An arginine projecting from a strand was the landmark of this site, which also included a patch of hydrophobic side chains and a lysine on a helix. The target was a DUF3874 domain-containing protein from Parabacteroides merdae, possibly a single domain of it.

Target sequence: MVANNRQFQQIPPEEQLFLQYFRLPKKNEVGEFLLSIEILGRIKQKQRDFSYTKTVISNFGRLLKRNGIPSKRSNRGTIYQVVELSKS

Starting design, a 91-residue minibinder: MSEEEKELFEFLKLYFYDLMDQMNAILNGEDEDEDYPYTLEEVEERLAEAYVLRKIVKKYAKNKEFREFYKEVKKDIKKVEKAFKEKLAQQ

Here is the predicted structure of the unmutated complex.
Amino acid sequence: MVANNRQFQQIPPEEQLFLQYFRLPKKNEVGEFLLSIEILGRIKQKQRDFSYTKTVISNFGRLLKRNGIPSKRSNRGTIYQVVELSKS
Amino acid sequence: MSEEEKELFEFLKLYFYDLMDQMNAILNGEDEDEDYPYTLEEVEERLAEAYVLRKIVKKYAKNKEFREFYKEVKKDIKKVEKAFKEKLAQQ
């Protein structure tokens, strides 16, 4: 399912990495509620050459919305409902 | 830079840039939630966190990479402060 509905050549690198390691929850699936920086931190742990640039971080919320990731406000900030894929 | 300093530097960049993005999104009206509308209080809270990060980055500014980042942090915080002040004046 990863990125097949968007054509890989049109997907920014940070979006490709997100889709490589995460997906949106299925119906009735709880998943995890994570801050955007928690998601980016996990991506960094899995892809060592990933770099936190201002552009990447600034576009990440838009990236999550574009992929239909559910979100809500909390006292921790905005949290996103994702499922981490079981891959190294 | 030591390995520990490299780890801290990457963490500070992640946290700081995320704070800036969140505050700018609120100030630009891009972070709207119909069930939980944005508030300028959330910008104020994040600015307080940004001030703490600025102090931490300043402590390491003898290191060239931290010093360059510190210059950027100061500049970005001032821009958000200006935008925030302008929004407050509109209320």

Every structure and binding outcome described here was predicted by computation, and none was measured.

In the starting model, the binder's first helix laid Leu14 against the target's Ile37, Leu40, Tyr52 and Ile57, with binder residues Glu10, Tyr17, Asp18 and Asp21 touching the target alongside it. The binder's Asp31, Tyr36 and Tyr38, in a loop, and Glu42, in the second helix, gathered around the target's strand arginine, Arg73. From the third helix, Glu72 and Asp76 formed salt bridges with target Lys54.

In trial 1, the binder underwent E30T and P37I, and its complex with the target was predicted to form less readily. Both positions lay in the binder's loop, where Glu30 had no lasting contact and Pro37 only grazed target Arg73. The variant could not be placed reliably on the target. Such sparse contacts did not explain the loss, though removing a proline may have loosened the loop. The starting design was kept.

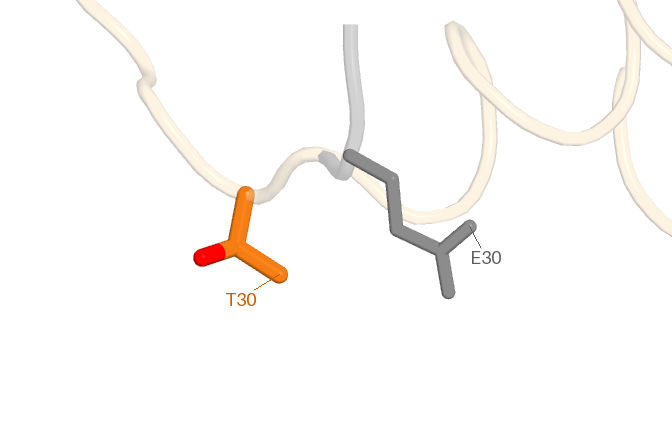
Close-up of E30T laid onto the earlier design's pose, with the old side chain gray and the new one orange; target residues, blue when shown, were too distant to draw. Throughout, dashed lines are the polar contacts of just the one model drawn; the text follows the consensus of the predictions, so the two can differ.

The computed binding call for trial 2, which combined L14E, Y36F and D76E, was a loss. In the binder, Leu14 had filled the hydrophobic patch, Tyr36 had rested against target Arg73, and Asp76 had paired with target Lys54. No dependable pose emerged afterward. Burying a carboxylate among nonpolar side chains is costly, which made L14E the likeliest cause, but the edits were not separated. All were dropped.

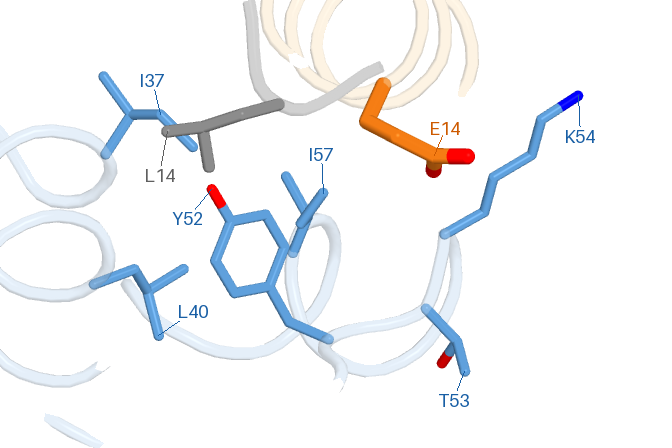
L14E among target residues Ile37, Leu40, Tyr52 and Ile57.

Trial 3 made the edit D31A, and the binder's predicted hold on the target was looser. This loop aspartate had engaged target Arg73 through a salt bridge and a hydrogen bond from its own backbone. With alanine, the binding arrangement became uncertain. Alanine keeps the backbone but has no charge, so the loop probably benefited from an acid facing this basic surface. Asp31 stayed.

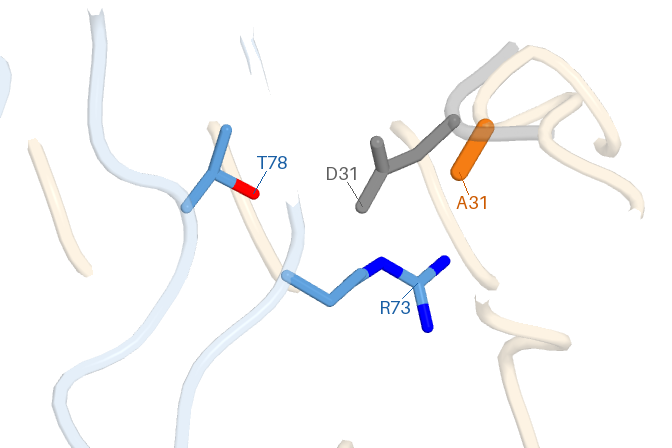
D31A laid onto the earlier design's pose, with target Arg73 and Thr78.

With Y38K in trial 4, the complex was expected to form less readily. The binder's Tyr38 had lain against target Arg73, and the lysine variant had no trustworthy placement. An aromatic ring suits the flat, positive end of an arginine, whereas lysine offers no ring and brings a like charge. Either difference could have contributed, and the edit was discarded.

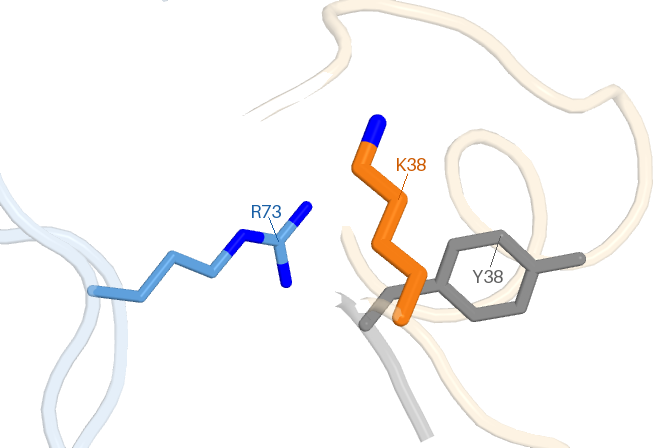
Y38K beside target Arg73.

For E72D in trial 5, the predicted binding call was a large gain. This third-helix position formed a salt bridge with target Lys54 both before and after the edit. Aspartate is shorter by a methylene and may have held its charge in place with less flexibility to give up, but the contacts alone did not account for so large an effect. The variant became the best design so far.

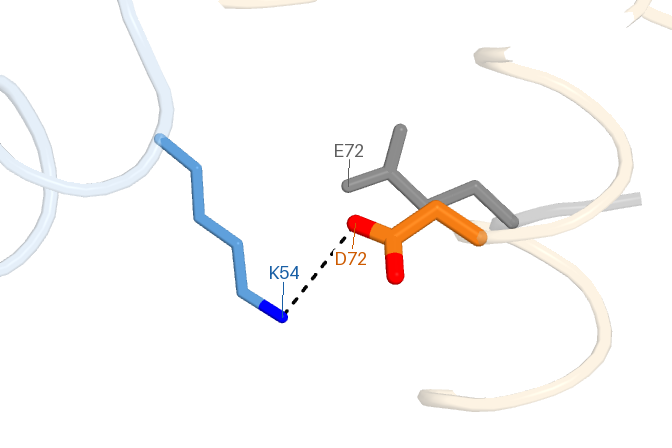
E72D beside target Lys54.

Trial 6 added L19N, F69L and F84Y, and the modelled hold was tighter. None of these binder positions, 19 in the first helix and 69 and 84 in the third, touched the target consistently before or after. Elsewhere, binder Tyr15 came to rest on target Ile37, while binder Glu10 stopped packing against target Ser51. The helices may have settled differently, though no individual edit could be credited. All three were carried forward with E72D.

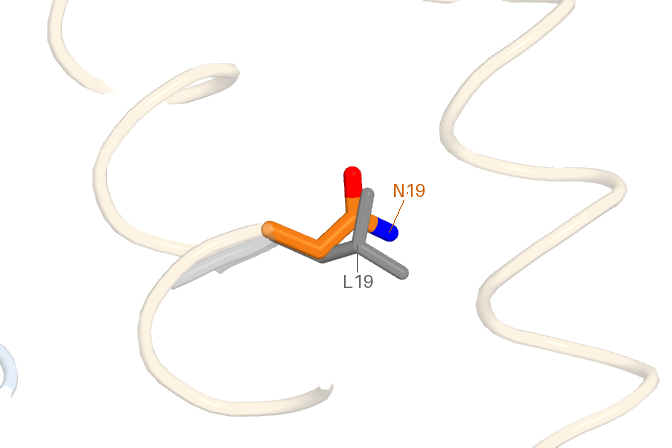
L19N, with no target residue near enough to draw.

When the binder underwent L14W and Y36N in trial 7, its complex was predicted to form far less readily. In the best design so far, Leu14 still occupied the hydrophobic patch, and Tyr36 lay along target Arg73, Ser74 and Asn75. The variant found no convincing position. Tryptophan may have been too bulky for a space that fitted leucine, and asparagine would have covered less of the strand than tyrosine. Neither edit was kept.

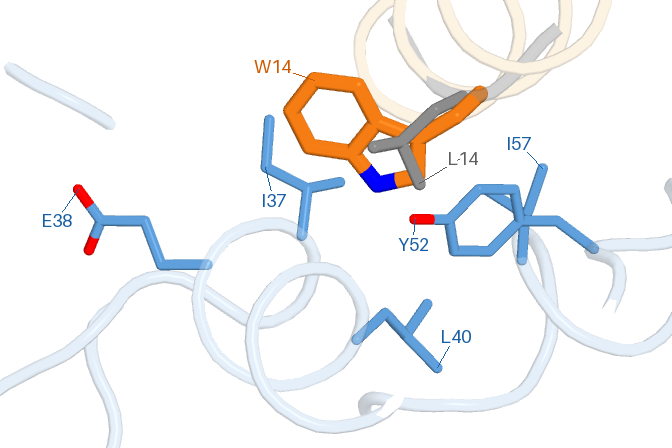
L14W laid onto the earlier design's pose, with target Ile37, Glu38, Leu40, Tyr52 and Ile57.

The computed call for E10G in trial 8 was a large loss. The binder's Glu10 had hydrogen-bonded to target Ser51 and to the backbone of target Tyr52, while also leaning on that tyrosine. Glycine left only a faint touch on Tyr52. Losing these polar anchors plausibly caused the decline, and glycine's flexibility may also have weakened the first helix. Glu10 was retained.

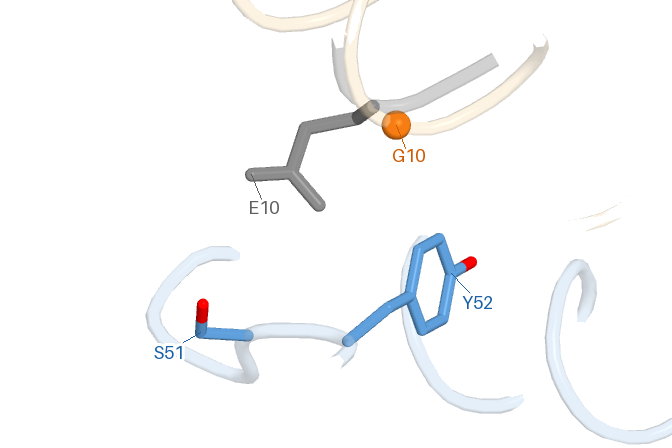
E10G beside target Ser51 and Tyr52.

Trial 9 brought S2T, A25E and D76E, and the predicted hold was neither appreciably tighter nor looser. Binder position 2 stayed out of the interface, and the new Glu25 in the first helix merely brushed target Arg62. Glu76 preserved the salt bridge to target Lys54 and added some packing against it. This tolerance suggested that D76E had not driven the loss in trial 2, although the surrounding sequence differed. The edits were not adopted.

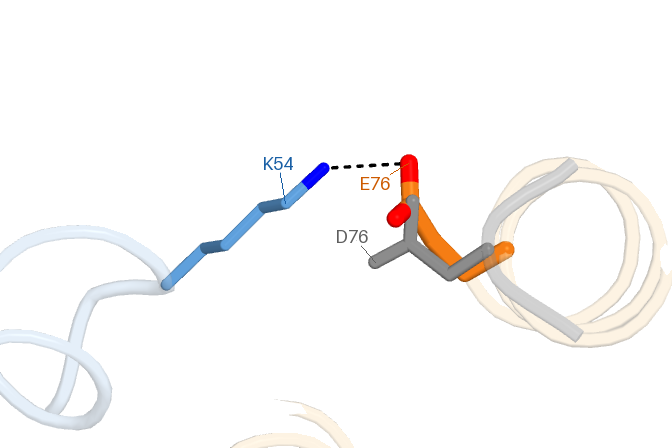
D76E beside target Lys54.

Given Y17M, E30D and Y36F in trial 10, the complex was expected to form far less readily. The binder's Tyr17 had covered target Lys54 and Ile57, its Glu30 had just reached target Arg62, and its Tyr36 had lined the stretch from Arg73 to Asn75. The new pose was too uncertain to interpret. Losing the ring at 17 or the hydroxyl at 36 could have mattered. Y36F had also figured in trial 2, again with other edits, so its share remained unknown. The best design so far stood.

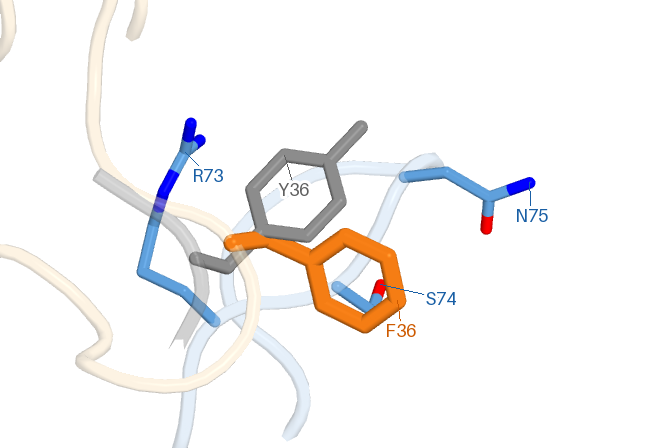
Y36F laid onto the earlier design's pose, with target Arg73, Ser74 and Asn75.

The modelled binding call for D21A and A25E in trial 11 was a gain. On the binder's first helix, Asp21 had been touching target Ser58 and by then also formed a salt bridge with target Arg62. Ala21 kept the Ser58 contact without the bridge, while Glu25 lightly touched target Thr78, where Ala25 had made no regular contact. Alanine favors helices and avoids the cost of stripping water from a charge, which may have outweighed the lost bridge. The neutral result with A25E in trial 9 pointed toward D21A or the combination, without isolating either. Both edits were carried forward.

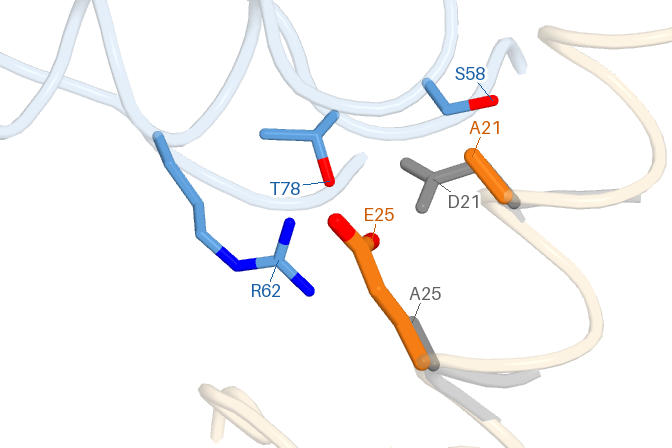
D21A and A25E with target Ser58, Arg62 and Thr78.

Trial 12 introduced E10H, Y15E and Y38L, and the predicted hold was far looser. Binder His10 lay against target Lys44, giving up the glutamate's hydrogen bonds to Ser51 and Tyr52. Glu15 scarcely reached target Ile37, on which the tyrosine had rested. Leu38 still contacted target Arg73, and binder Lys13 gained a contact with target Thr53. The damage plausibly arose on the first helix, in keeping with trial 8, but it could not be assigned to one edit. All three were dropped.

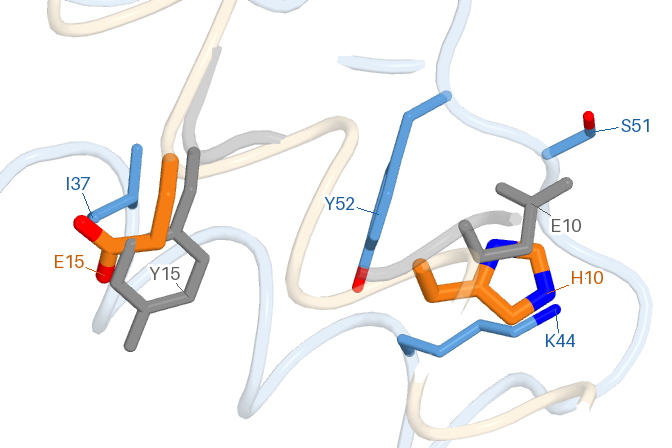
E10H and Y15E with target Ile37, Lys44, Ser51 and Tyr52.

After K13L, V57A and K71E in trial 13, the complex was predicted to form about as readily. The binder's Lys13 had hydrogen-bonded to the backbone of target Tyr52, and Leu13 packed against that residue instead. Binder Glu10 exchanged its hydrogen bond to target Ser51 for a salt bridge with target Lys44, and binder Asp72 lost its packing on target Lys54. Binder positions 57 and 71, in the second and third helices, remained clear of the target. The exchanges apparently balanced, and the edits were not kept.

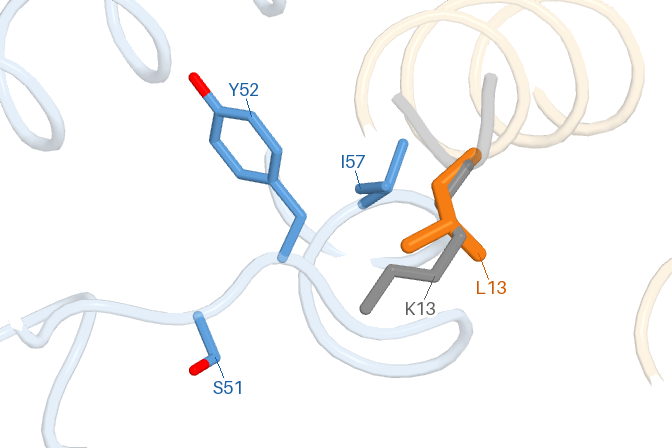
K13L with target Ser51, Tyr52 and Ile57.

The computed call for K13L alone, in trial 14, was essentially no change. Binder Leu13 again replaced a hydrogen bond with packing on target Tyr52, and Glu10 again traded target Ser51 for Lys44. That tied the rearrangement to K13L and suggested that either a polar or a nonpolar contact could serve at this position. The best design so far kept Lys13.

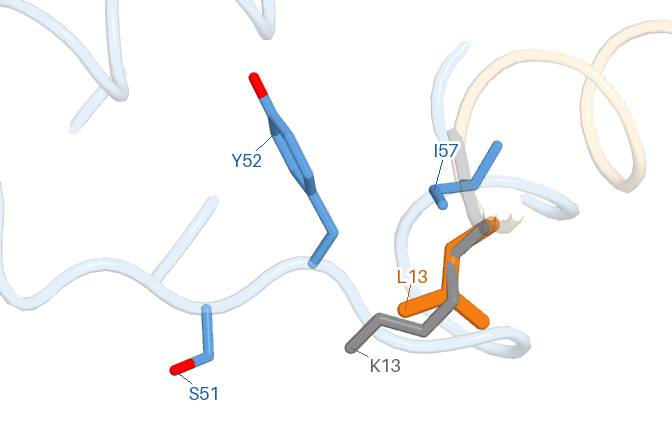
K13L beside target Ser51, Tyr52 and Ile57.

Trial 15 made E41D and N63L, and the expected hold was about the same. Neither binder position, 41 in the second helix or 63 in a loop, engaged the target before or after. Binder Asp72 no longer packed on target Lys54, with no evident penalty, which suggested that their charge pairing mattered more than their packing. Neither edit was taken up.

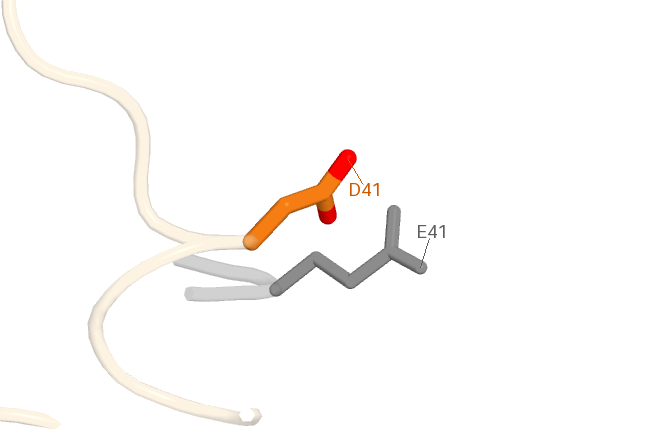
E41D, with no target residue near enough to draw.

With A61S in trial 16, the complex was predicted to form about as readily as before. Alanine and serine at this binder loop position both lacked any persistent contact with the target, so the added hydroxyl had no partner there. The packing of binder Asp72 on target Lys54 again disappeared without apparent cost. The edit was not retained.

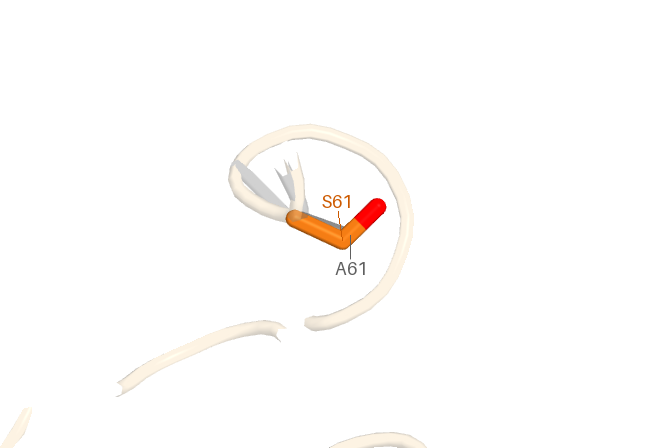
A61S, with no target residue close enough to show.

The overall best was the design from trial 11, which carried L19N, D21A, A25E, F69L, E72D and F84Y. Its predicted binding was far better than that of the starting design, and its interface was modelled with confidence.

Final design: MSEEEKELFEFLKLYFYDNMAQMNEILNGEDEDEDYPYTLEEVEERLAEAYVLRKIVKKYAKNKEFRELYKDVKKDIKKVEKAYKEKLAQQ

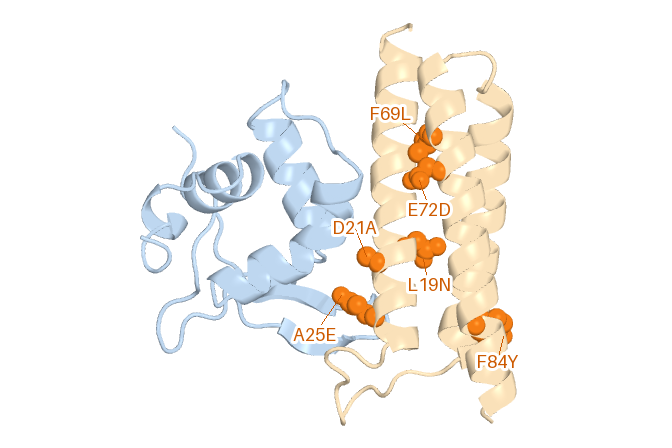
The whole final complex, with the target pale blue, the binder pale orange and the side chains that differ from the start as orange spheres.

The predictions favored a binder with a close-fitting helix across the target's hydrophobic patch. Binder Leu14 sat among target Ile37, Leu40, Tyr52 and Ile57, flanked by the binder's aromatic Tyr15 and Tyr17. At one end, position 10 did best with a glutamate able to hydrogen-bond to the target's loop at Tyr52, while position 13 accepted lysine or leucine. At the other, a small Ala21 against target Ser58 was favored in company with Glu25.

Around that helix, the models preferred acids and aromatic rings facing the target's basic residues. Binder Asp72 and an acid at 76 paired with target Lys54, and the shorter acid at 72 gave the clearest predicted gain from a single edit. Binder Asp33, Tyr36, Tyr38 and Glu42 surrounded target Arg73, and Asp31 ended up paired with target Lys65. The predictions argued against removing the acid at binder position 10 or 31, or putting lysine at 38. Less certainly, because those edits came in groups, they also argued against a charged or oversized residue at 14 and against replacing the tyrosines at 15, 17 and 36.